# Designing a minibinder against a DUF1828 protein

The target is a DUF1828 domain-containing protein from Oscillatoriales, or possibly one domain of it.

Target sequence: MSSNPRFEIKLKERNLENIAPPPDDPLGELSDFELGIRKFCYEYDRQVSVRVSHEEYLVFLDPDICLIIEDDLPKLIAEIEKGQAIELKFAESCWIIIKLVPNGNGIKCYLREFGYSTDEKLVFLNKQQVLDELRGFLIELMDMAVNLGYIRLEDKNDFIKPAFSDSRVLV

Starting binder, 77 residues: SRMARLANKVIFLSENYMRRNGITDPEFKKEITKDIIEEMEEYFEENGDDEEDDQDIVILIFLKKKKKIKKYIKKNQ

Predicted structure:
């Protein structure tokens, strides 16, 4: 048995050329920040590998990850830190739901297909490893979006604050 | 408003799905957008501004649109 199952979330290499029109805001409900994130995910679109132990799932930066960011990924990270259960749902790739239930220094990770009655798989993860991975992925995406000019640095700094218990990450 | 934000997310998902499947017909896109707005209005009319998880509402309505888009794809292949 391997020593510790891992949770990993990684950007893959670019897969596709986008030839459709860019995203818009037909109902006028998006902030400049939210629209910037949608444009970033659309124009930088890649697959994203989500690995839990030996299970790997390929989802899309646009729209799967984009909506997780919009559904306040920093707050979800904060909830894990506080010991509260959260779910990662991949709306376009809706065949998988990842439920993370903190339990002391660990996390009970339940893997289930959304919309199907199938057996759940249960994996025990290290809580700090999951937090480090999610925080690292959040920072990587936000830094890319800033560096490519889709969002402002000040808006990134405000957005990511809940994901961290102190300000060291804002370096 | 909450209703408008949720409708926006379903429109975003539906447009993304149509893009990935090569659907460029502007009239069909308008039909899908109109359907989403109407269905979201009906949801809030029947249920009010409830405490249901926003993600679940978005996914529920998106799955209905995905089914309609799949039918369009088969019809126009």
């Amino acid at each position: 048995m391997s020593s510790n199952p891992r949770f990993e979330i990684k950007l893959k290499e670019r897969n596709l050329e986008n030839i459709a029109p860019p995203p818009d805001d037909p109902l006028g409900e998006l902030s400049d920040f939210e629209l910037g994130i949608r444009k970033f995910c659309y124009e930088y679109d890649r697959q994203v590998s989500v690995r839990v132990s030996h299970e790997e799932y390929l989802v899309f930066l646009d729209p799967d990850i984009c909506l997780i960011i919009e559904d306040d990924l920093p707050k979800l990270i904060a909830e894990i830190e506080k010991g509260q259960a959260i779910e990662l749902k991949f709306a376009e790739s809706c065949w998988i739901i990842i439920k993370l239930v903190p339990n002391g220094n660990g996390i009970k990770c339940y893997l289930r297909e959304f919309g199907y009655s199938t057996d759940e798989k249960l994996v025990f993860l290290n809580k700090q490893q999951v937090l480090d991975e999610l925080r690292g992925f959040l920072i990587e995406l936000m830094d890319m979006a800033v560096n490519l000019g889709y969002i402002r640095l000040e808006d990134k700094n405000d957005f990511i604050k809940p994901a961290f218990s102190d300000s060291r990450v804002l370096v | 408003s909450r209703m408008a934000r949720l409708a926006n997310k379903v429109i975003f998902l539906s447009e993304n799905y149509m893009r990935r499947n090569g659907i460029t017909d502007p009239e069909f896109k308008k039909e899908i957008t109109k359907d989403i707005i109407e269905e979201m209005e009906e949801y809030f009319e029947e249920n009010g501004d409830d405490e249901e998880d926003d993600q679940d509402i978005v996914i529920l309505i998106f799955l209905k649109k995905k089914k309609k888009i799949k039918k369009y794809i088969k019809k126009n292949q």

The target's site includes a helical patch made of Arg38, Pro63, Cys66 and Leu67, with Asp62, Asp71, Lys89 and Glu92 around it. The binder meets it mainly through helices 1 and 3. Every structure here, and every gain, loss or tie, is computed rather than measured. Each round makes replacements in the running best, initially the starting binder.

## Polar contacts of helices 1 and 3

Round 1. Does the binder bind the target better with N8S/N16S/Y17F?

Prediction: Yes, better, and this becomes the running best. Binder Ser8 keeps the hydrogen bond to target Arg38 while giving up target Asp25 and Leu30. Ser16 still bonds to target Asp62, and Phe17 rests on target Glu92 as tyrosine did. Small serines may supply the useful bonds with less crowding, though no replacement is isolated.

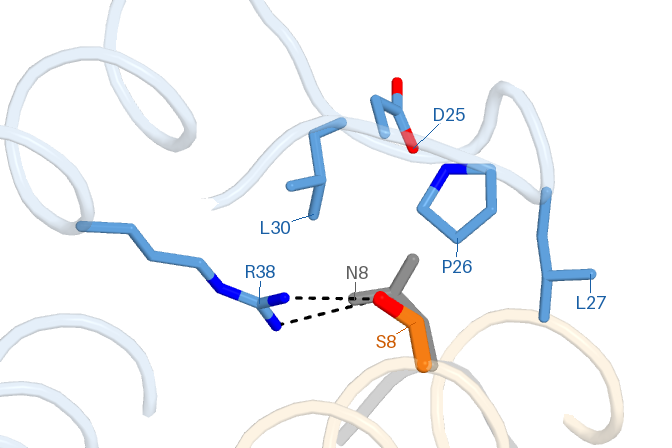
N8S near target Asp25, Leu30 and Arg38, with the old side chain gray, the new one orange and target residues blue. Only one of the repeated predictions is pictured each time, with dashes for its possible hydrogen bonds; the text counts only contacts that most of the models share.

Round 2. Should I expect F17N/Q55S to leave binding intact, or change it?

Prediction: Change it, for the better, so both are carried forward. Binder Asn17 hydrogen-bonds to target Glu92, where phenylalanine only packed. Ser55 bonds to target Lys89, whose backbone glutamine had bound. Short polar side chains plausibly suit these charged neighbours.

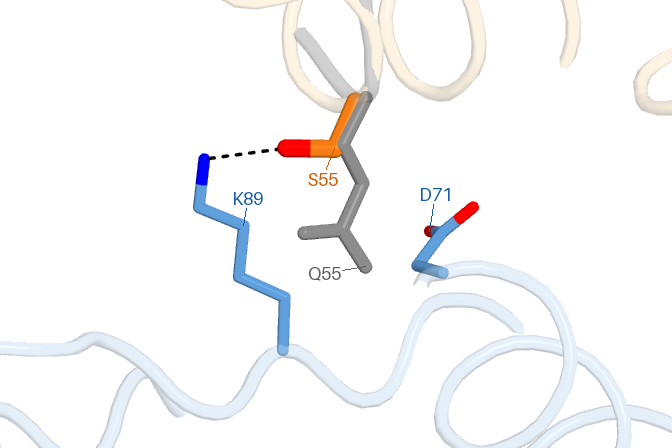
Q55S with target Asp71 and Lys89.

## The central patch and its flanks

Round 3. In which direction does K9Y/F12Y/L63F push binding?

Prediction: Sharply downward. Binder Tyr9 forfeits lysine's salt bridge to target Asp71, Tyr12 adds a hydrogen bond to target Asp62, and Phe63 shifts from target Phe114 to Trp95. Binder Asp53 also loses its bridge to target Lys89. Lost charge pairs and added bulk are both suspects.

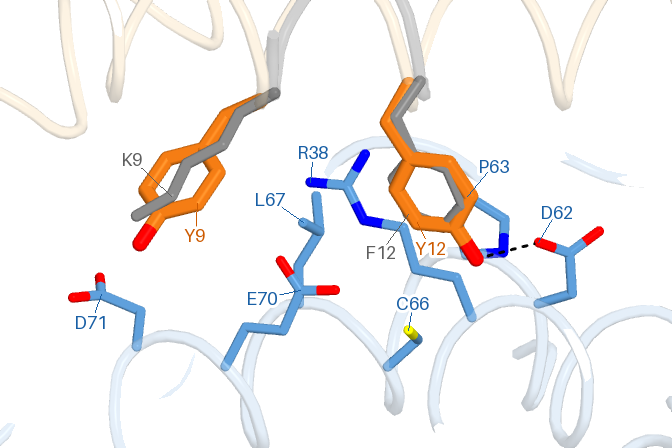
F12Y and K9Y with target Arg38, Asp62, Leu67 and Asp71.

Round 4. Is the F12Y/R20I variant a stronger binder than the running best?

Prediction: No, weaker. Binder Tyr12 again bonds to target Asp62. Ile20 merely leans on target Glu92, whereas arginine paired with target Asp45, lay against Phe60 and bonded to the Asp62 backbone. The new hydroxyl probably cannot repay that loss.

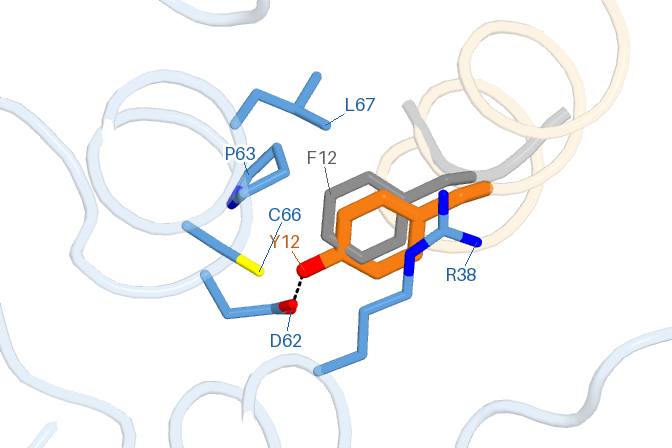
F12Y with target Arg38, Asp62, Pro63, Cys66 and Leu67.

Round 5. How does R5F/L63F stack up against the running best on binding?

Prediction: Far behind it. Binder Arg5 bonded to the target's Glu29 backbone and paired with Glu34; Phe5 finds no lasting partner. Binder Phe63 again trades target Phe114 for Trp95. Both large drops so far include L63F, which casts suspicion on it without isolating it.

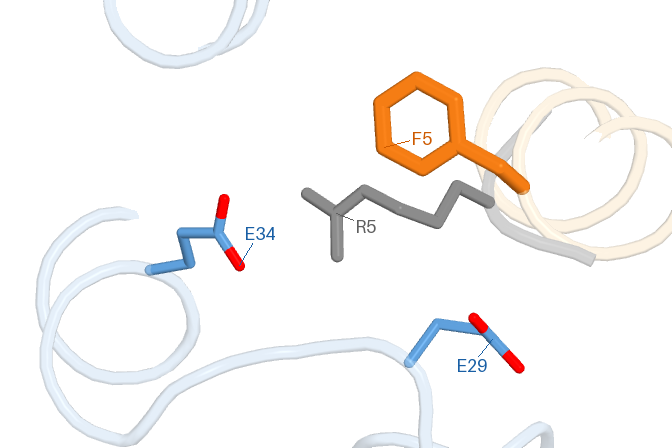
R5F with target Glu29 and Glu34.

Round 6. Does the binder bind better with M3E/L63K/K66R?

Prediction: No, about the same, so the running best stands. Binder position 3 stays off the target, and Arg66 preserves lysine's bond to the target's Glu92 backbone. Lys63 leaves target Phe114 and only grazes Cys94, suggesting that leucine's packing is dispensable.

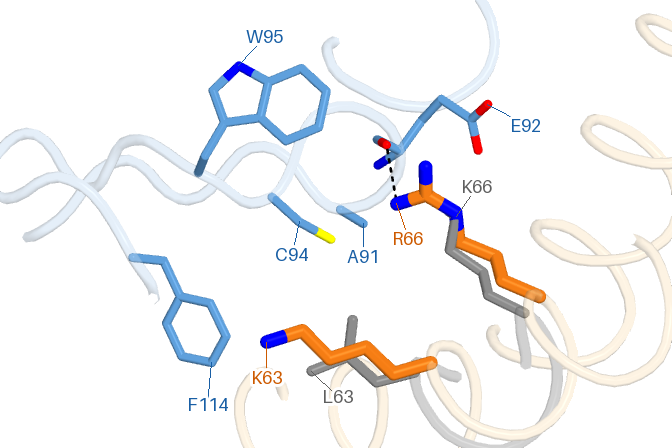
K66R and L63K with target Glu92, Cys94 and Phe114.

Round 7. Should I expect R5E/D53Q to leave binding intact, or change it?

Prediction: Change it, for the worse. Binder Glu5 loses arginine's hold on target Glu29 and Glu34, bringing negative charge to an acidic edge. Neutral Gln53 gives up the salt bridge to target Lys89. Either could account for the decline.

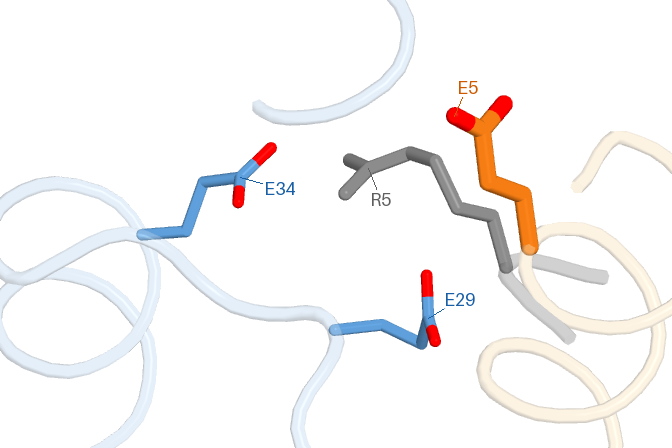
R5E with target Glu29 and Glu34.

Round 8. In which direction does F12L/R20E push binding?

Prediction: Downward. Binder Leu12 keeps phenylalanine's contacts and adds target Leu67. Glu20 still touches target Phe60, but loses arginine's links to Asp45 and Asp62 and sits near the like-charged Glu92. The charge reversal is the likelier cause.

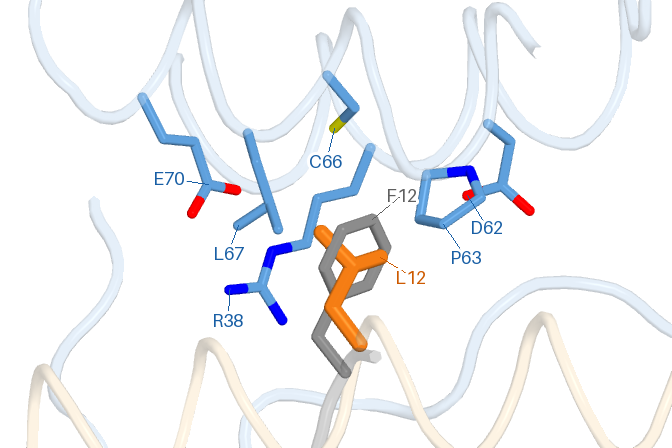
F12L with target Arg38, Pro63, Cys66 and Leu67.

Round 9. Is the F12L/E15Y variant a stronger binder than the running best?

Prediction: Yes, stronger, and it becomes the running best. Binder Leu12 again reaches target Leu67, now with Arg20 in place. Tyr15 only brushes target Asp24 and Pro26, but removes a negative charge beside Asp24, which now pairs with binder Lys29. Better fit and less repulsion may both contribute.

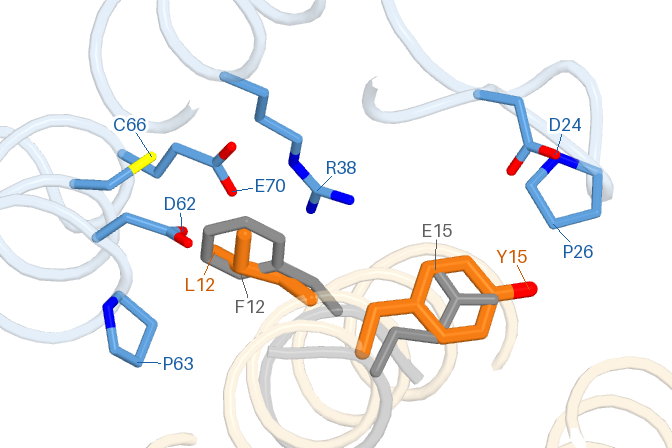
F12L and E15Y with target Asp24, Pro26, Arg38 and Pro63.

## The rim around target Asp24 and Glu29

Round 10. How does A4S/Y15F stack up against the running best on binding?

Prediction: Roughly level, and neither is kept. Binder Ser4 sits against target Glu29 as alanine did. Phe15 loses tyrosine's faint contacts, and binder Lys29 parts from target Asp24, so these interactions appear to matter little.

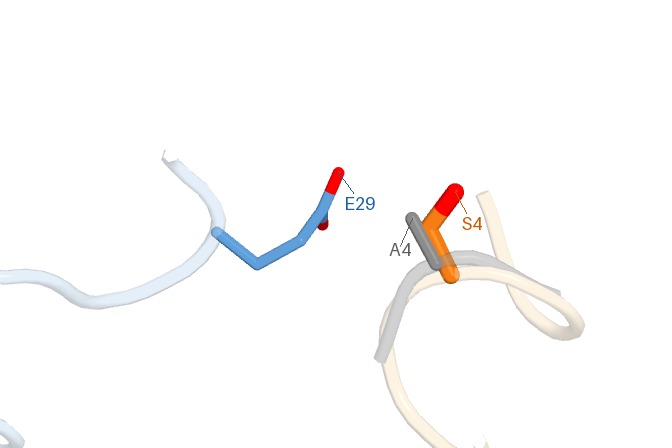
A4S with target Glu29.

Round 11. Does the binder bind better with A7E/K29A?

Prediction: No, worse. Binder Glu7, like alanine, hardly meets target Leu27, while Ala29 cannot pair with target Asp24. That bridge also vanished in round 10 with no clear cost, so a more negative binder facing an acidic loop may be the better explanation.

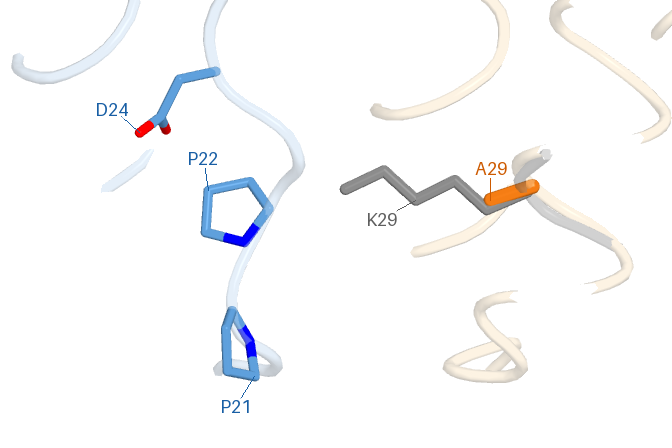
K29A with target Pro21, Pro22 and Asp24.

## Helix 1 and its neighbours

Round 12. Should I expect S8N/N17F/S55Q to leave binding intact, or change it?

Prediction: Change it, for the worse. Binder Asn8 gains packing on target Leu27 and Leu30 but keeps only the backbone hydrogen bond with Arg38. Phe17 and Gln55 lose their predecessors' bonds to target Glu92 and Lys89. Restoring these earlier residues supports the short polar set as a group.

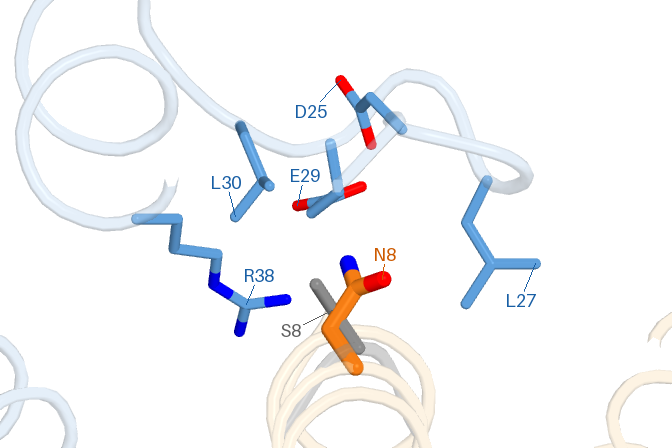
S8N with target Leu27, Leu30 and Arg38.

Round 13. In which direction does M3L/R5K/L12F push binding?

Prediction: Downward. Binder Leu3 remains off the target, and Lys5 skims target Glu29, as arginine does in the running best. Phe12 loses leucine's contact with target Leu67, and binder Ser8 loses its backbone bond with target Arg38. Position 12 is the most plausible source.

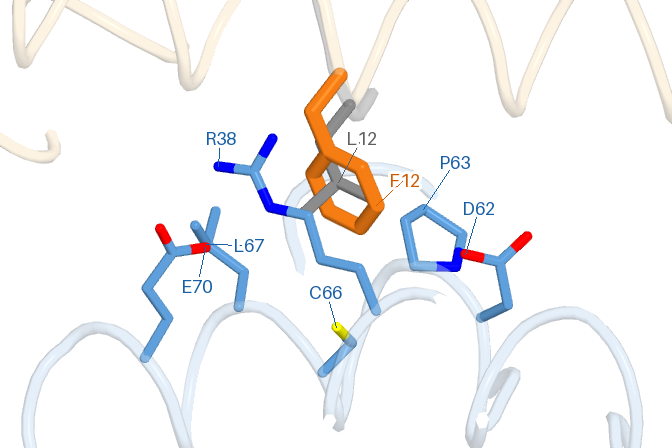
L12F with target Arg38, Pro63, Cys66 and Leu67.

Round 14. Is the K9F/Y15F variant a stronger binder than the running best?

Prediction: No, weaker. Binder Phe9 lies against target Leu67, Glu70 and Asp71, but cannot form lysine's salt bridge to Asp71. Phe15 stays marginal. Since Y15F was tolerated in round 10, suspicion falls on position 9, even though binder Arg5 now reaches target Asp71.

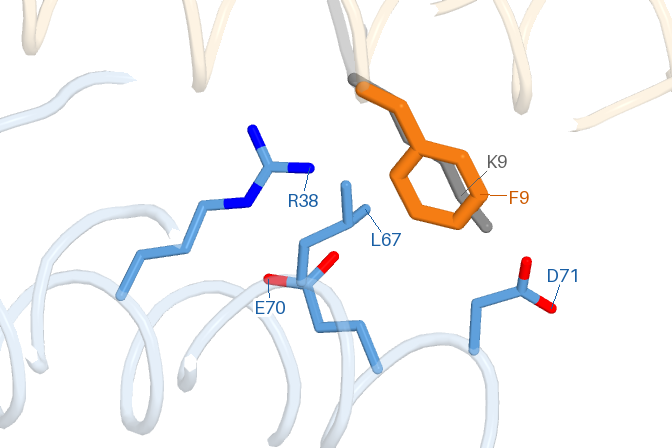
K9F with target Leu67, Glu70 and Asp71.

Round 15. How does R5K/K74E stack up against the running best on binding?

Prediction: Roughly level, leaving the running best unchanged. Binder Lys5 retains a positive charge in light contact with target Glu29 and Glu34, and position 74 has no steady contact either way. Tolerance of R5K here strengthens the case against Phe12 in round 13.

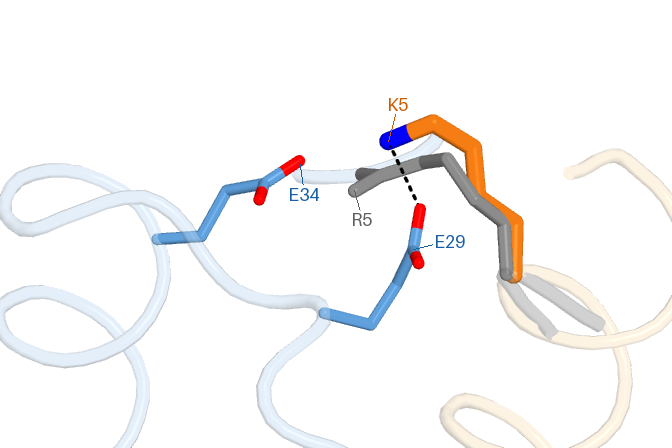
R5K with target Glu29 and Glu34.

Round 16. Does the binder bind better with L12Y/R19F?

Prediction: No, much worse. Binder Tyr12 keeps leucine's contacts and bonds to target Asp62. Phe19 touches only target Ala20, abandoning arginine's salt bridges to Asp45 and Asp62 and its packing and backbone bond with Tyr42. Losing that network probably dominates, although tyrosine may share the blame.

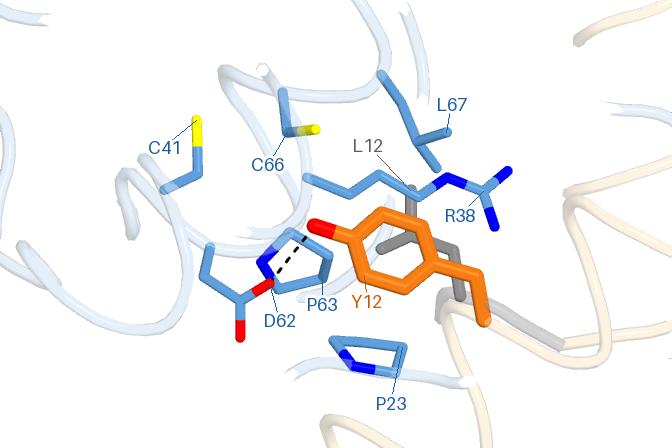
L12Y with target Arg38, Asp62, Pro63 and Leu67.

Round 17. Should I expect Y15Q/T33I to leave binding intact, or change it?

Prediction: Leave it intact, and neither is carried forward. Binder Gln15 just grazes target Asp24, and Ile33 touches target Pro26 more lightly than threonine did. Position 15 apparently needs no ring, suggesting that any benefit of E15Y comes from removing the acid.

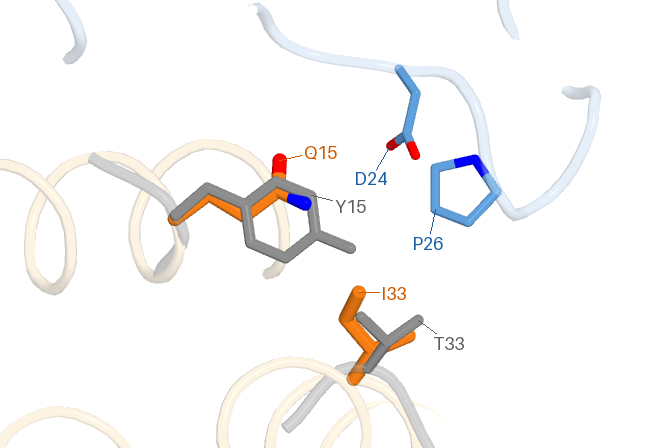
Y15Q and T33I with target Asp24 and Pro26.

## The whole interface

The overall best comes from round 9 and carries N8S/F12L/E15Y/N16S/Y17N/Q55S. It is predicted to bind far better than the start, with a confidently modelled interface.

Final binder: SRMARLASKVILLSYSNMRRNGITDPEFKKEITKDIIEEMEEYFEENGDDEEDDSDIVILIFLKKKKKIKKYIKKNQ

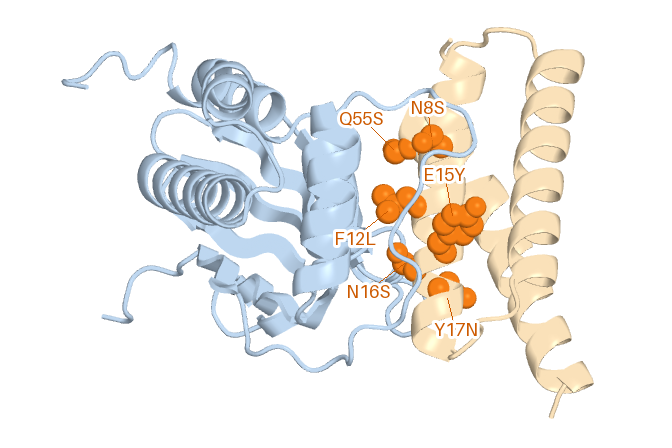
The final complex, with the target pale blue, the binder pale orange and side chains that differ from the start as orange spheres.

The predictions favor a compact hydrophobic centre on helix 1, with binder Leu12 and Leu13 covering target Pro63 and Leu67. Around it they favor short hydrogen-bonding side chains: binder Ser8, Ser16, Asn17 and Ser55, facing target Arg38, Asp62, Glu92 and Lys89 respectively.

They also favor matched charges. Binder Arg19 and Arg20 engage target Asp45 and Asp62, binder Lys9 meets target Asp71, and binder Asp53 and Asp56 meet target Lys89. Binder position 5 does best with a positive side chain, while position 15 accepts several uncharged ones.

The models argue against aromatic rings at binder positions 9, 12, 19 and 63, against removing Arg20, and against acids facing the target's acidic rim. Because replacements always come in groups, each single-position preference remains an inference.